# Side-chain replacements in a minibinder for a winged helix protein

A lysine at the end of a helix marked one edge of the binding site on the target, a winged helix DNA-binding protein from Marinomonas. Lysine offers a partner a charged tip, a long nonpolar stem and backbone groups for hydrogen bonding.

Target sequence: MNEHKKLMKALQIAQNFGITSINQMIFFLEIAKTKEASLSIFDLASTDEATSAEYKSALGQFRKLSSGSKYRSRDGLGLAEYADLGINRRIRLTAEGKRLLKQLDETIL

Starting binder, 65 residues: MLTLRQARRWSIPRLRREMNAALEDIKEFLRGDNSGEPAARRRFRRAMRRFATLSQVLNEKLAAQ

A model of the two together, with the target as the first chain:
């Protein structure tokens, strides 16, 4: 069966861009498959509370995909970024993130 | 929700059927414009996690043959 091999290959491609877990892959694809800059981290976490565990978890995932944390000795993957400086802080893919998405689409679809 | 223990009880033909179903849900999300639909995102997350579990168990069973 070719179909599961396609998804496994897509996971390997994502690993080459630094995505090392299924949850990170899920988070990346949720960002990638929404309308450009239409969602915030609050939307992805399905909460309006910045103190919630859901928001903190989503923010951590976003930081790994984006700029990382220099105080935790981790560089970000540079795949996502904030699209604006507004109150909602909507997010989008970077150019590198769009390159990954293109390769994933070509592999899976 | 699907655990490795549960999936290990399944036959290889059932594992393949369940993997195909999960893959179709994954591909539906990737083809669609699902930007604001929480239900579509939940279905996608479930399918991705199911696929990962099923793939691991299938590989274990095939290696044991």
């Amino acid at each position: 069966m070719n179909e599961h091999k396609k998804l496994m290959k897509a996971l390997q491609i994502a690993q080459n861009f630094g995505i090392t877990s299924i949850n990170q892959m899920i988070f990346f694809l949720e960002i990638a498959k929404t309308k450009e800059a239409s969602l915030s981290i609050f939307d992805l976490a399905s909460t309006d509370e910045a103190t919630s565990a859901e928001y903190k978890s989503a923010l951590g995932q976003f930081r790994k995909l984006s700029s990382g944390s220099k105080y935790r000795s981790r560089d970000g993957l540079g795949l996502a970024e904030y699209a604006d400086l507004g109150i909602n802080r909507r997010i989008r893919l970077t150019a590198e993130g769009k390159r990954l998405l293109k390769q994933l689409d070509e592999t899976i679809l | 929700m699907l655990t490795l223990r549960q999936a290990r009880r399944w036959s290889i033909p059932r594992l393949r059927r369940e993997m195909n179903a999960a893959l179709e849900d994954i591909k539906e999300f990737l083809r669609g414009d699902n930007s604001g639909e929480p239900a579509a995102r939940r279905r996608f997350r479930r399918a991705m996690r199911r696929f990962a579990t099923l793939s691991q168990v299938l590989n274990e069973k095939l290696a044991a043959q």

That lysine, Lys33, shared its helix with the target's Ile26, Leu29 and Glu30, and residues near both ends of the target chain extended the site. The binder faced this surface with its second and third helices and the loop between them. All structures and outcomes here were computed, and none was checked by experiment. Each mutant was compared with the reference, meaning the best design up to that point, initially the starting binder.

## Leucine in place of Arg41

Leucine in place of Arg41, in the binder's third helix, left predicted affinity about the same, and arginine stayed. It had lain against the target's Glu30 and Leu44 and hydrogen-bonded to the backbones of Asp43 and Leu44. Leucine touched only Glu30, but the binder's Arg45 took over the bond to Leu44, perhaps compensating.

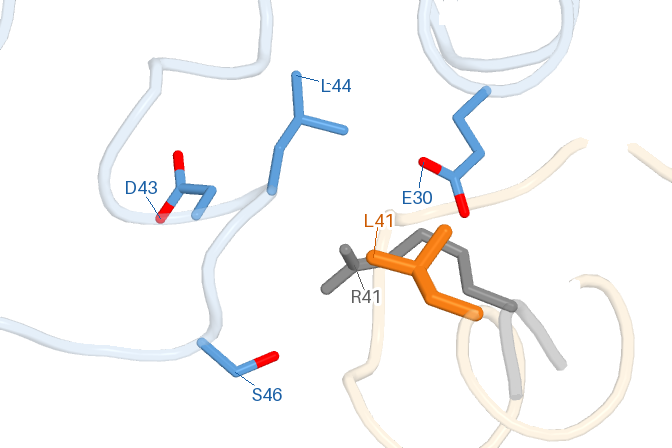
Leucine (orange) in place of Arg41 (gray), with target residues Glu30, Asp43 and Leu44 in blue. Dashes in these pictures mark polar contacts in a single prediction; the description keeps to bonds found in a majority of the models.

## Tryptophan in place of Phe44

With tryptophan in place of Phe44, predicted affinity fell sharply, and the mutant was dropped. Both rings reached from the third helix to the target's Ile26, Leu29 and Glu30. Tryptophan added a hydrogen bond to Glu30, while the binder's Arg41 lost its bond to target Leu44. The larger ring may have fitted this largely nonpolar patch poorly.

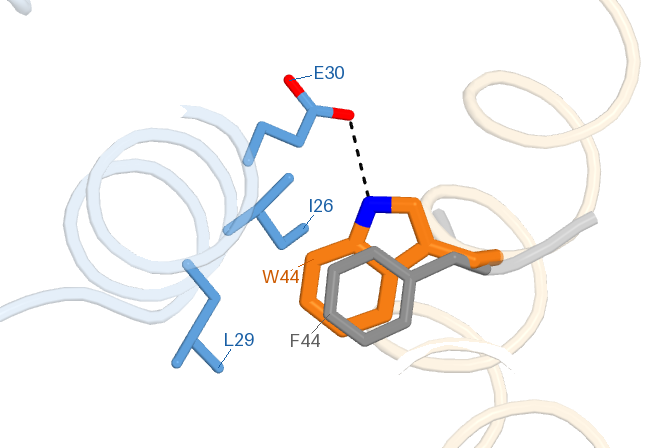
Tryptophan in place of Phe44, beside the target's Ile26, Leu29 and Glu30.

## Glycine in place of Ser35

Glycine in place of Ser35, in the binder's loop, ranked higher and gave a new reference. Serine had rested against the target's Thr34 and Lys35, whereas glycine formed a backbone-to-backbone hydrogen bond with Lys33. The binder's Arg31 also reached target Leu109. Glycine permits backbone angles that other residues resist, which probably let the loop settle more favorably.

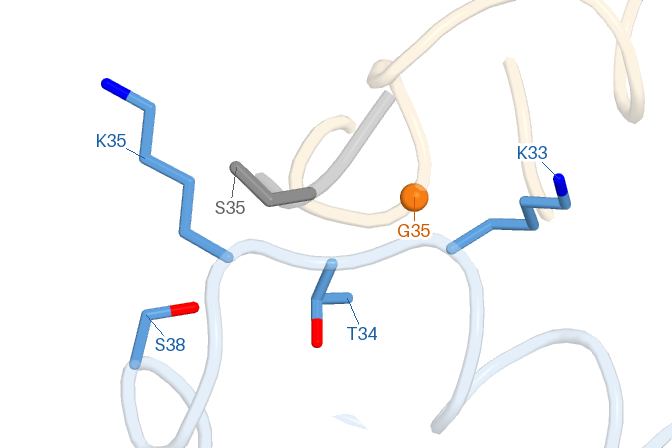
Glycine in place of Ser35, near the target's Lys33, Thr34 and Lys35.

## Leucine in place of Ala52

Leucine in place of Ala52 made no real difference to the ranking and was not kept. Either side chain met the target's Ile22 from the third helix, so the extra carbons found no new partner. A backbone hydrogen bond appeared between binder Asn34 and target Lys33, without evident benefit.

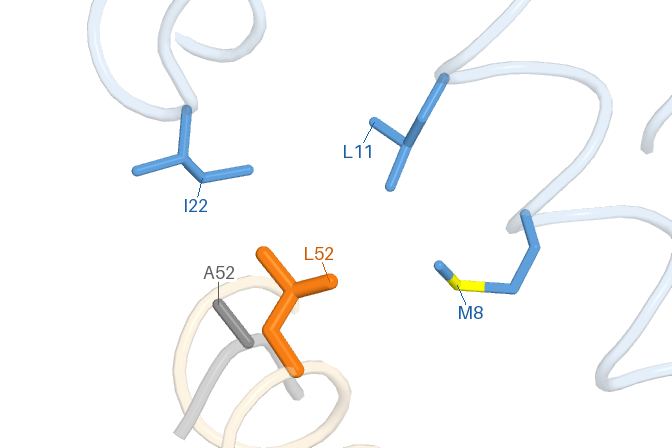
Leucine in place of Ala52, with the target's Met8, Leu11 and Ile22.

## Tyrosine in place of Arg41

Predicted affinity was far lower with tyrosine in place of Arg41, so the reference stood. Tyrosine stayed against the target's Glu30 and hydrogen-bonded to Thr34, but gave up Asp43 and Leu44. The bond from binder Gly35 to target Lys33 also disappeared. Since leucine had shed the same arginine contacts harmlessly, the long, rigid ring was the likelier problem.

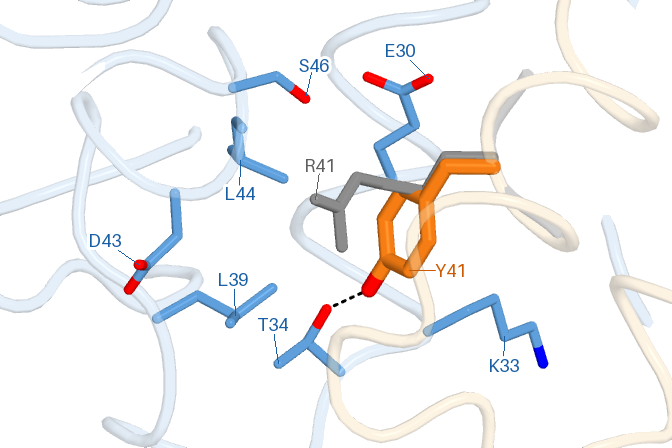
Tyrosine in place of Arg41, among the target's Glu30, Thr34, Asp43 and Leu44.

## Aspartate in place of Leu30, methionine in place of Phe51

The mutant with aspartate in place of Leu30 and methionine in place of Phe51 ranked far worse and was discarded. Leu30, in the second helix, had nestled among the target's Leu29, Lys33, Ile108 and Leu109. Phe51, in the third, had covered the target's His4, Leu7 and Met8. The mutant could not be placed reliably on the target. Burying a charge was a plausible cost, but neither replacement was tested alone.

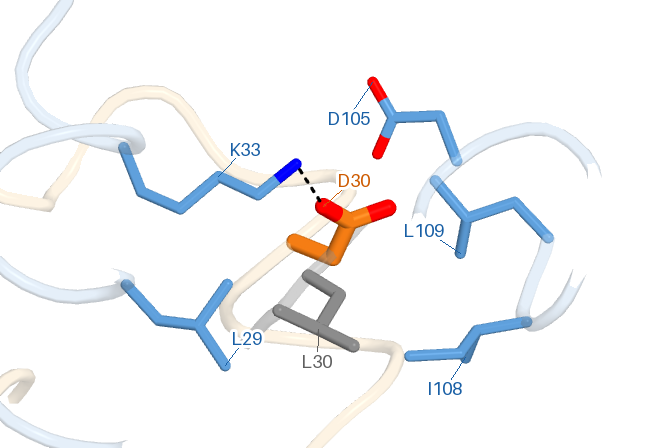
Aspartate in place of Leu30, with the target's Leu29, Lys33, Ile108 and Leu109.

## Histidine in place of Phe29

Histidine in place of Phe29, in the second helix, was predicted to diminish binding greatly and was set aside. Phenylalanine had lain along the target's Glu30 and Lys33, while histidine only grazed Lys33. The stems of these charged residues apparently suited a nonpolar ring better. A new salt bridge from binder Arg41 to Glu30 did not make up the loss.

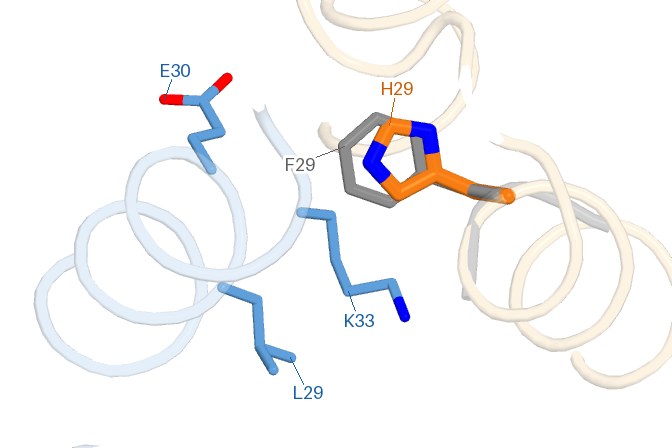
Histidine in place of Phe29, beside the target's Leu29, Glu30 and Lys33.

## Histidine in place of Arg41

The ranking hardly moved with histidine in place of Arg41, and the reference was unchanged. Histidine touched and hydrogen-bonded to the target's Glu30 but no longer reached Asp43 or Leu44. Binder Gly35 lost its bond to target Lys33, as it had with tyrosine, so that loss alone seemed unable to explain the tyrosine result.

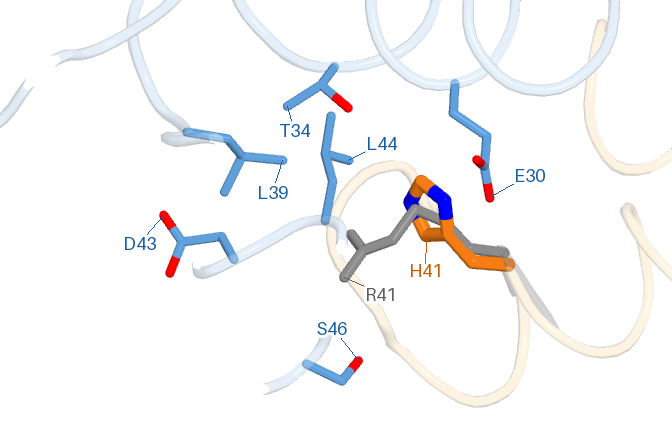
Histidine in place of Arg41, near the target's Glu30, Asp43 and Leu44.

## Glutamine in place of Leu30

With glutamine in place of Leu30, predicted affinity fell steeply, and leucine was retained. The residue's backbone still hydrogen-bonded to the target's Lys33, but its packing against Leu29, Lys33, Ile108 and Leu109 vanished. New bonds to Lys33 from the backbones of binder Phe29 and Gly32 brought no rescue. Glutamine is near leucine in size, so its polarity was the probable cause.

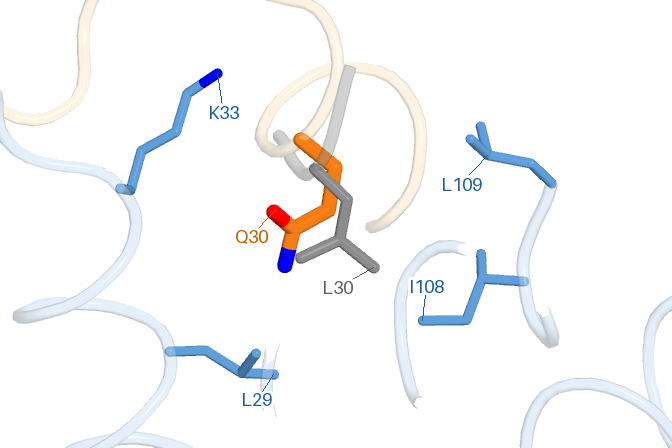
Glutamine in place of Leu30, with the target's Leu29, Lys33, Ile108 and Leu109.

## Alanine in place of Phe51

Predicted affinity rose with alanine in place of Phe51, and this mutant became the reference. The ring had covered the target's His4, Leu7 and Met8, whereas alanine scarcely reached Leu7. However, the binder's Met19 now met Leu7, and its Ser55 hydrogen-bonded to His4. Removing bulk may have let these neighbors approach the target's first helix.

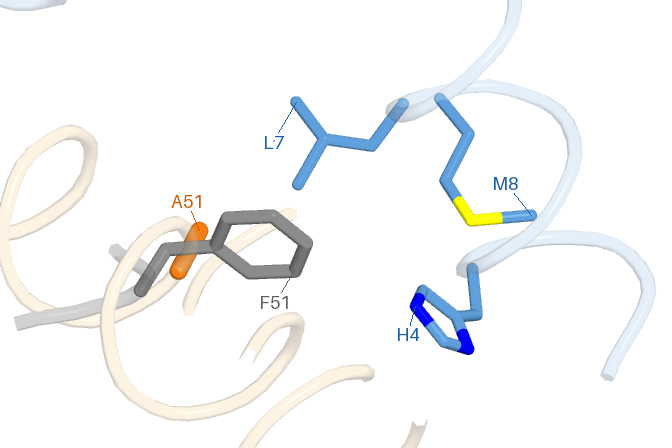
Alanine in place of Phe51, beside the target's His4, Leu7 and Met8.

## Aspartate in place of Phe29

Aspartate in place of Phe29 ranked far lower and was not carried forward. It traded the ring's contact with the target's Glu30 and Lys33 for a salt bridge to Lys33. Next door, binder Leu30 lost target Leu29 and Ile108, along with its hydrogen bond to Lys33. A charge pair seemed a poor substitute for nonpolar packing here.

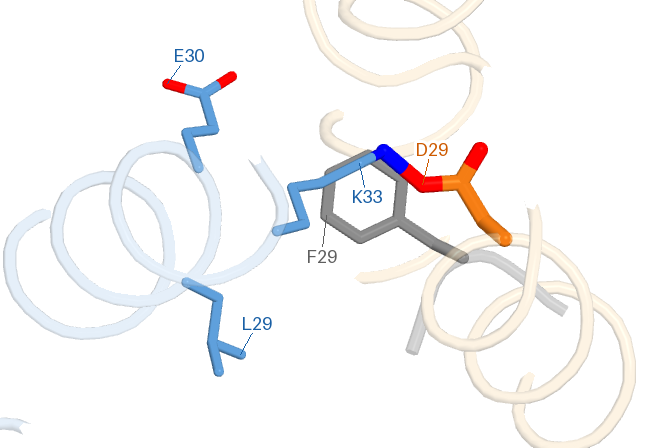
Aspartate in place of Phe29, near the target's Leu29, Glu30 and Lys33.

## Lysine in place of Arg49

Lysine in place of Arg49, in the third helix, ranked level with the reference, which stayed. Lysine preserved the positive charge and the contact with target Ile26 but lacked arginine's hydrogen bond to Asn23, suggesting that this bond contributed little.

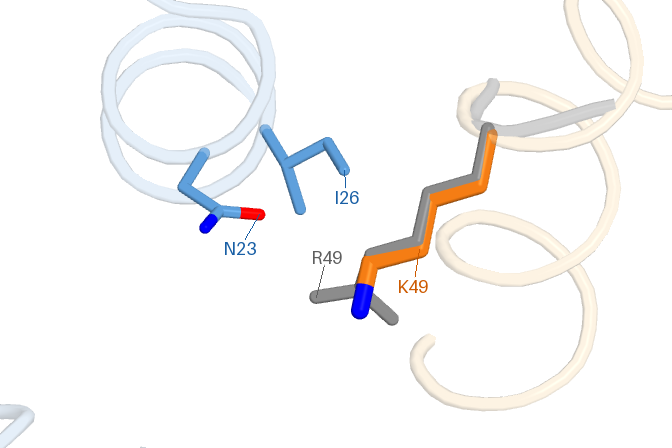
Lysine in place of Arg49, with the target's Asn23 and Ile26.

## Lysine in place of Arg16, tryptophan in place of Phe29

Together, lysine in place of Arg16 and tryptophan in place of Phe29 lowered predicted affinity, and neither was kept. Arg16, in the second helix, had only brushed the target's Met1, and lysine made no lasting contact. Tryptophan still lay along target Glu30 and Lys33, but binder Leu30 lost its packing against Leu29 and Lys33. The wider ring may have displaced its neighbor, though the two effects were not separated.

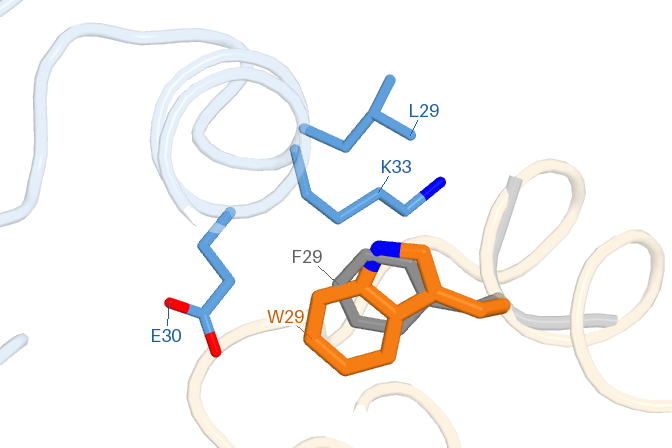
Tryptophan in place of Phe29, beside the target's Leu29, Glu30 and Lys33.

## Methionine in place of Leu23, alanine in place of Arg45

Methionine in place of Leu23 with alanine in place of Arg45 was predicted to boost binding, and both entered the reference. In the second helix, methionine met the target's Glu3 and Leu7, as leucine had. In the third, alanine kept target Ile26 but gave up arginine's contact and salt bridge with Glu30. Binder Met19 gained contact with Glu3. These shifts did not clearly explain the gain, and neither replacement could be credited alone.

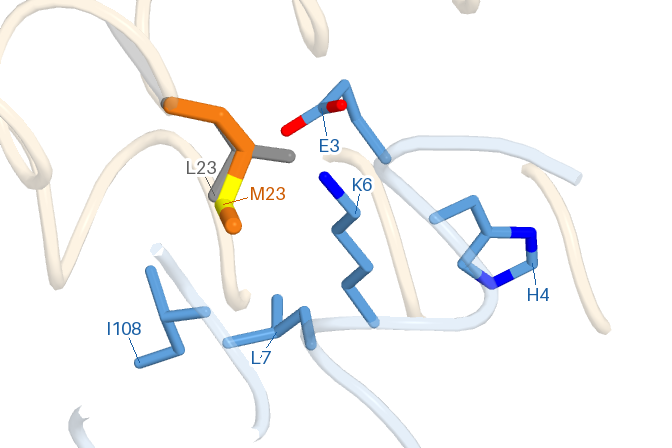
Methionine in place of Leu23, near the target's Glu3, His4 and Leu7.

## Asparagine in place of Arg41

Predicted affinity held steady with asparagine in place of Arg41, and arginine again remained. Asparagine touched the target's Glu30 without reaching Asp43 or Leu44, while binder Asp33 met target Lys35. As with leucine and histidine, arginine's reach and charge appeared dispensable.

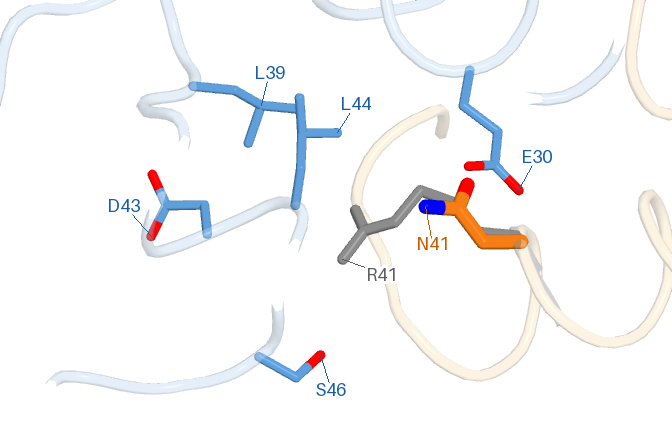
Asparagine in place of Arg41, with the target's Glu30, Asp43 and Leu44.

## Serine in place of Leu30

Serine in place of Leu30 ranked much worse and was dropped. It retained contact with the target's Leu109 but lost Leu29, Lys33 and Ile108, and binder Phe29 slipped off target Glu30. Serine was probably too short and too polar to fill the space leucine left.

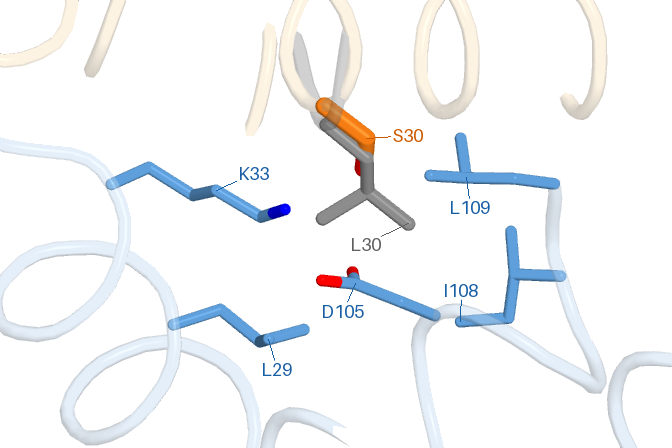
Serine in place of Leu30, among the target's Leu29, Lys33, Ile108 and Leu109.

## Alanine in place of Ile26

Alanine in place of the binder's own Ile26 left the ranking essentially unchanged and was not adopted. This second-helix isoleucine had only skimmed the target's Ile108, and alanine had no consistent partner. Contacts lost elsewhere, including binder Met23 with target Leu7, carried no apparent cost.

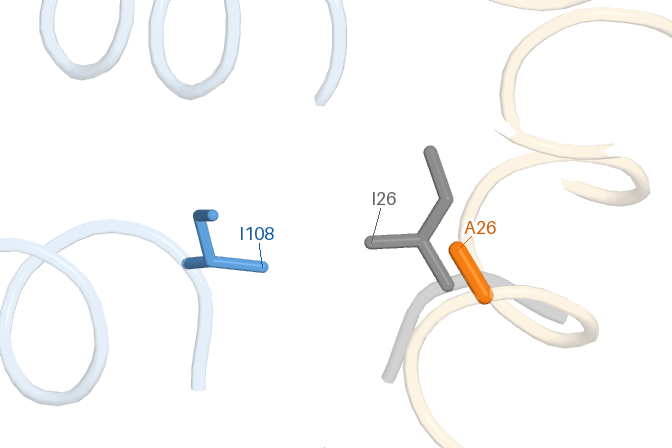
Alanine in place of the binder's Ile26, near the target's Ile108.

## Glutamate in place of Leu30

With glutamate in place of Leu30, predicted affinity was much lower, and the reference held. Glutamate kept the backbone hydrogen bond to target Lys33 and the contact with Leu109, but lost leucine's other packing. It also lay near the target's Asp105, so repulsion between negative charges may have added to the cost.

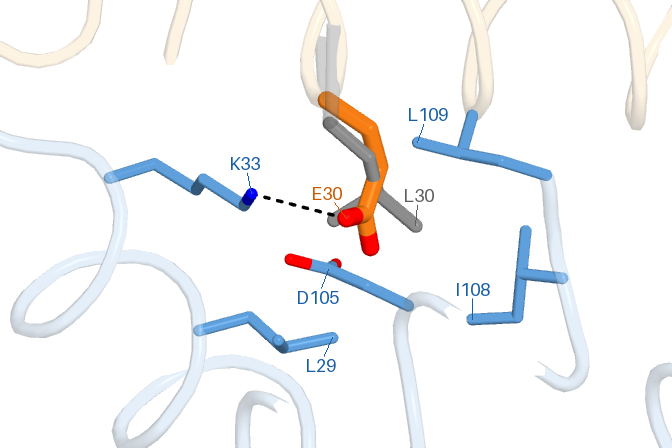
Glutamate in place of Leu30, beside the target's Lys33, Asp105 and Leu109.

## Alanine in place of Leu30, aspartate in place of Phe44

Combining alanine in place of Leu30 with aspartate in place of Phe44 gave a mutant that ranked far lower and was rejected. No dependable arrangement of the complex emerged, so its contacts were unknown. Both original side chains had met the target's Leu29 and its neighbors. Losing them together probably removed the nonpolar center of the interface, though the share of each was unresolved.

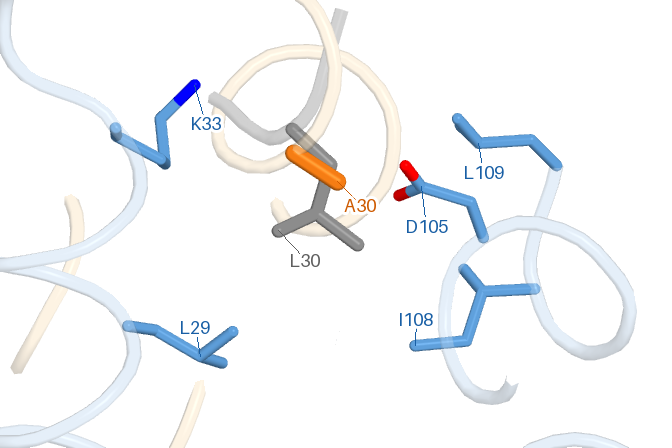
Alanine in place of Leu30, with the target's Leu29, Lys33, Ile108 and Leu109.

## The resulting design

The best design overall carried methionine in place of Leu23, glycine in place of Ser35, and alanine in place of both Arg45 and Phe51. It ranked far higher than the start, and its interface was predicted with confidence.

Final sequence: MLTLRQARRWSIPRLRREMNAAMEDIKEFLRGDNGGEPAARRRFARAMRRAATLSQVLNEKLAAQ

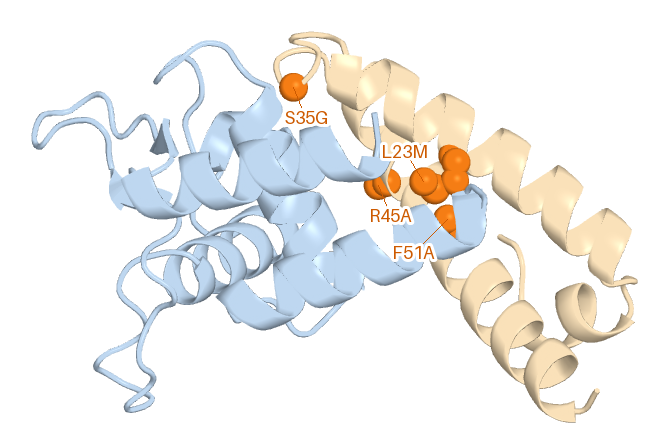
The whole final complex, with the target pale blue, the binder pale orange and side chains that differ from the start as orange spheres.

## What this target wants from a binder

The predictions favored a nonpolar center built from the binder's Phe29, Leu30 and Phe44. Position 30 called for leucine among the target's Leu29, Lys33, Ile108 and Leu109. Phenylalanine suited position 29, along target Glu30 and Lys33, and position 44, over target Ile26, Leu29 and Glu30.

Around that center, they favored glycine at binder position 35, bonded to the backbone of target Lys33, and alanine at 51, facing the target's first helix. Methionine at 23 and alanine at 45 were favored as a pair. Binder positions 26, 49 and 52 tolerated the replacements tried, and 41 accepted leucine, histidine or asparagine.

The predictions argued against polar or charged side chains at 29 and 30, tryptophan at 44 and tyrosine at 41. At these positions, a new hydrogen bond or salt bridge did not make up for an apparently poorer fit.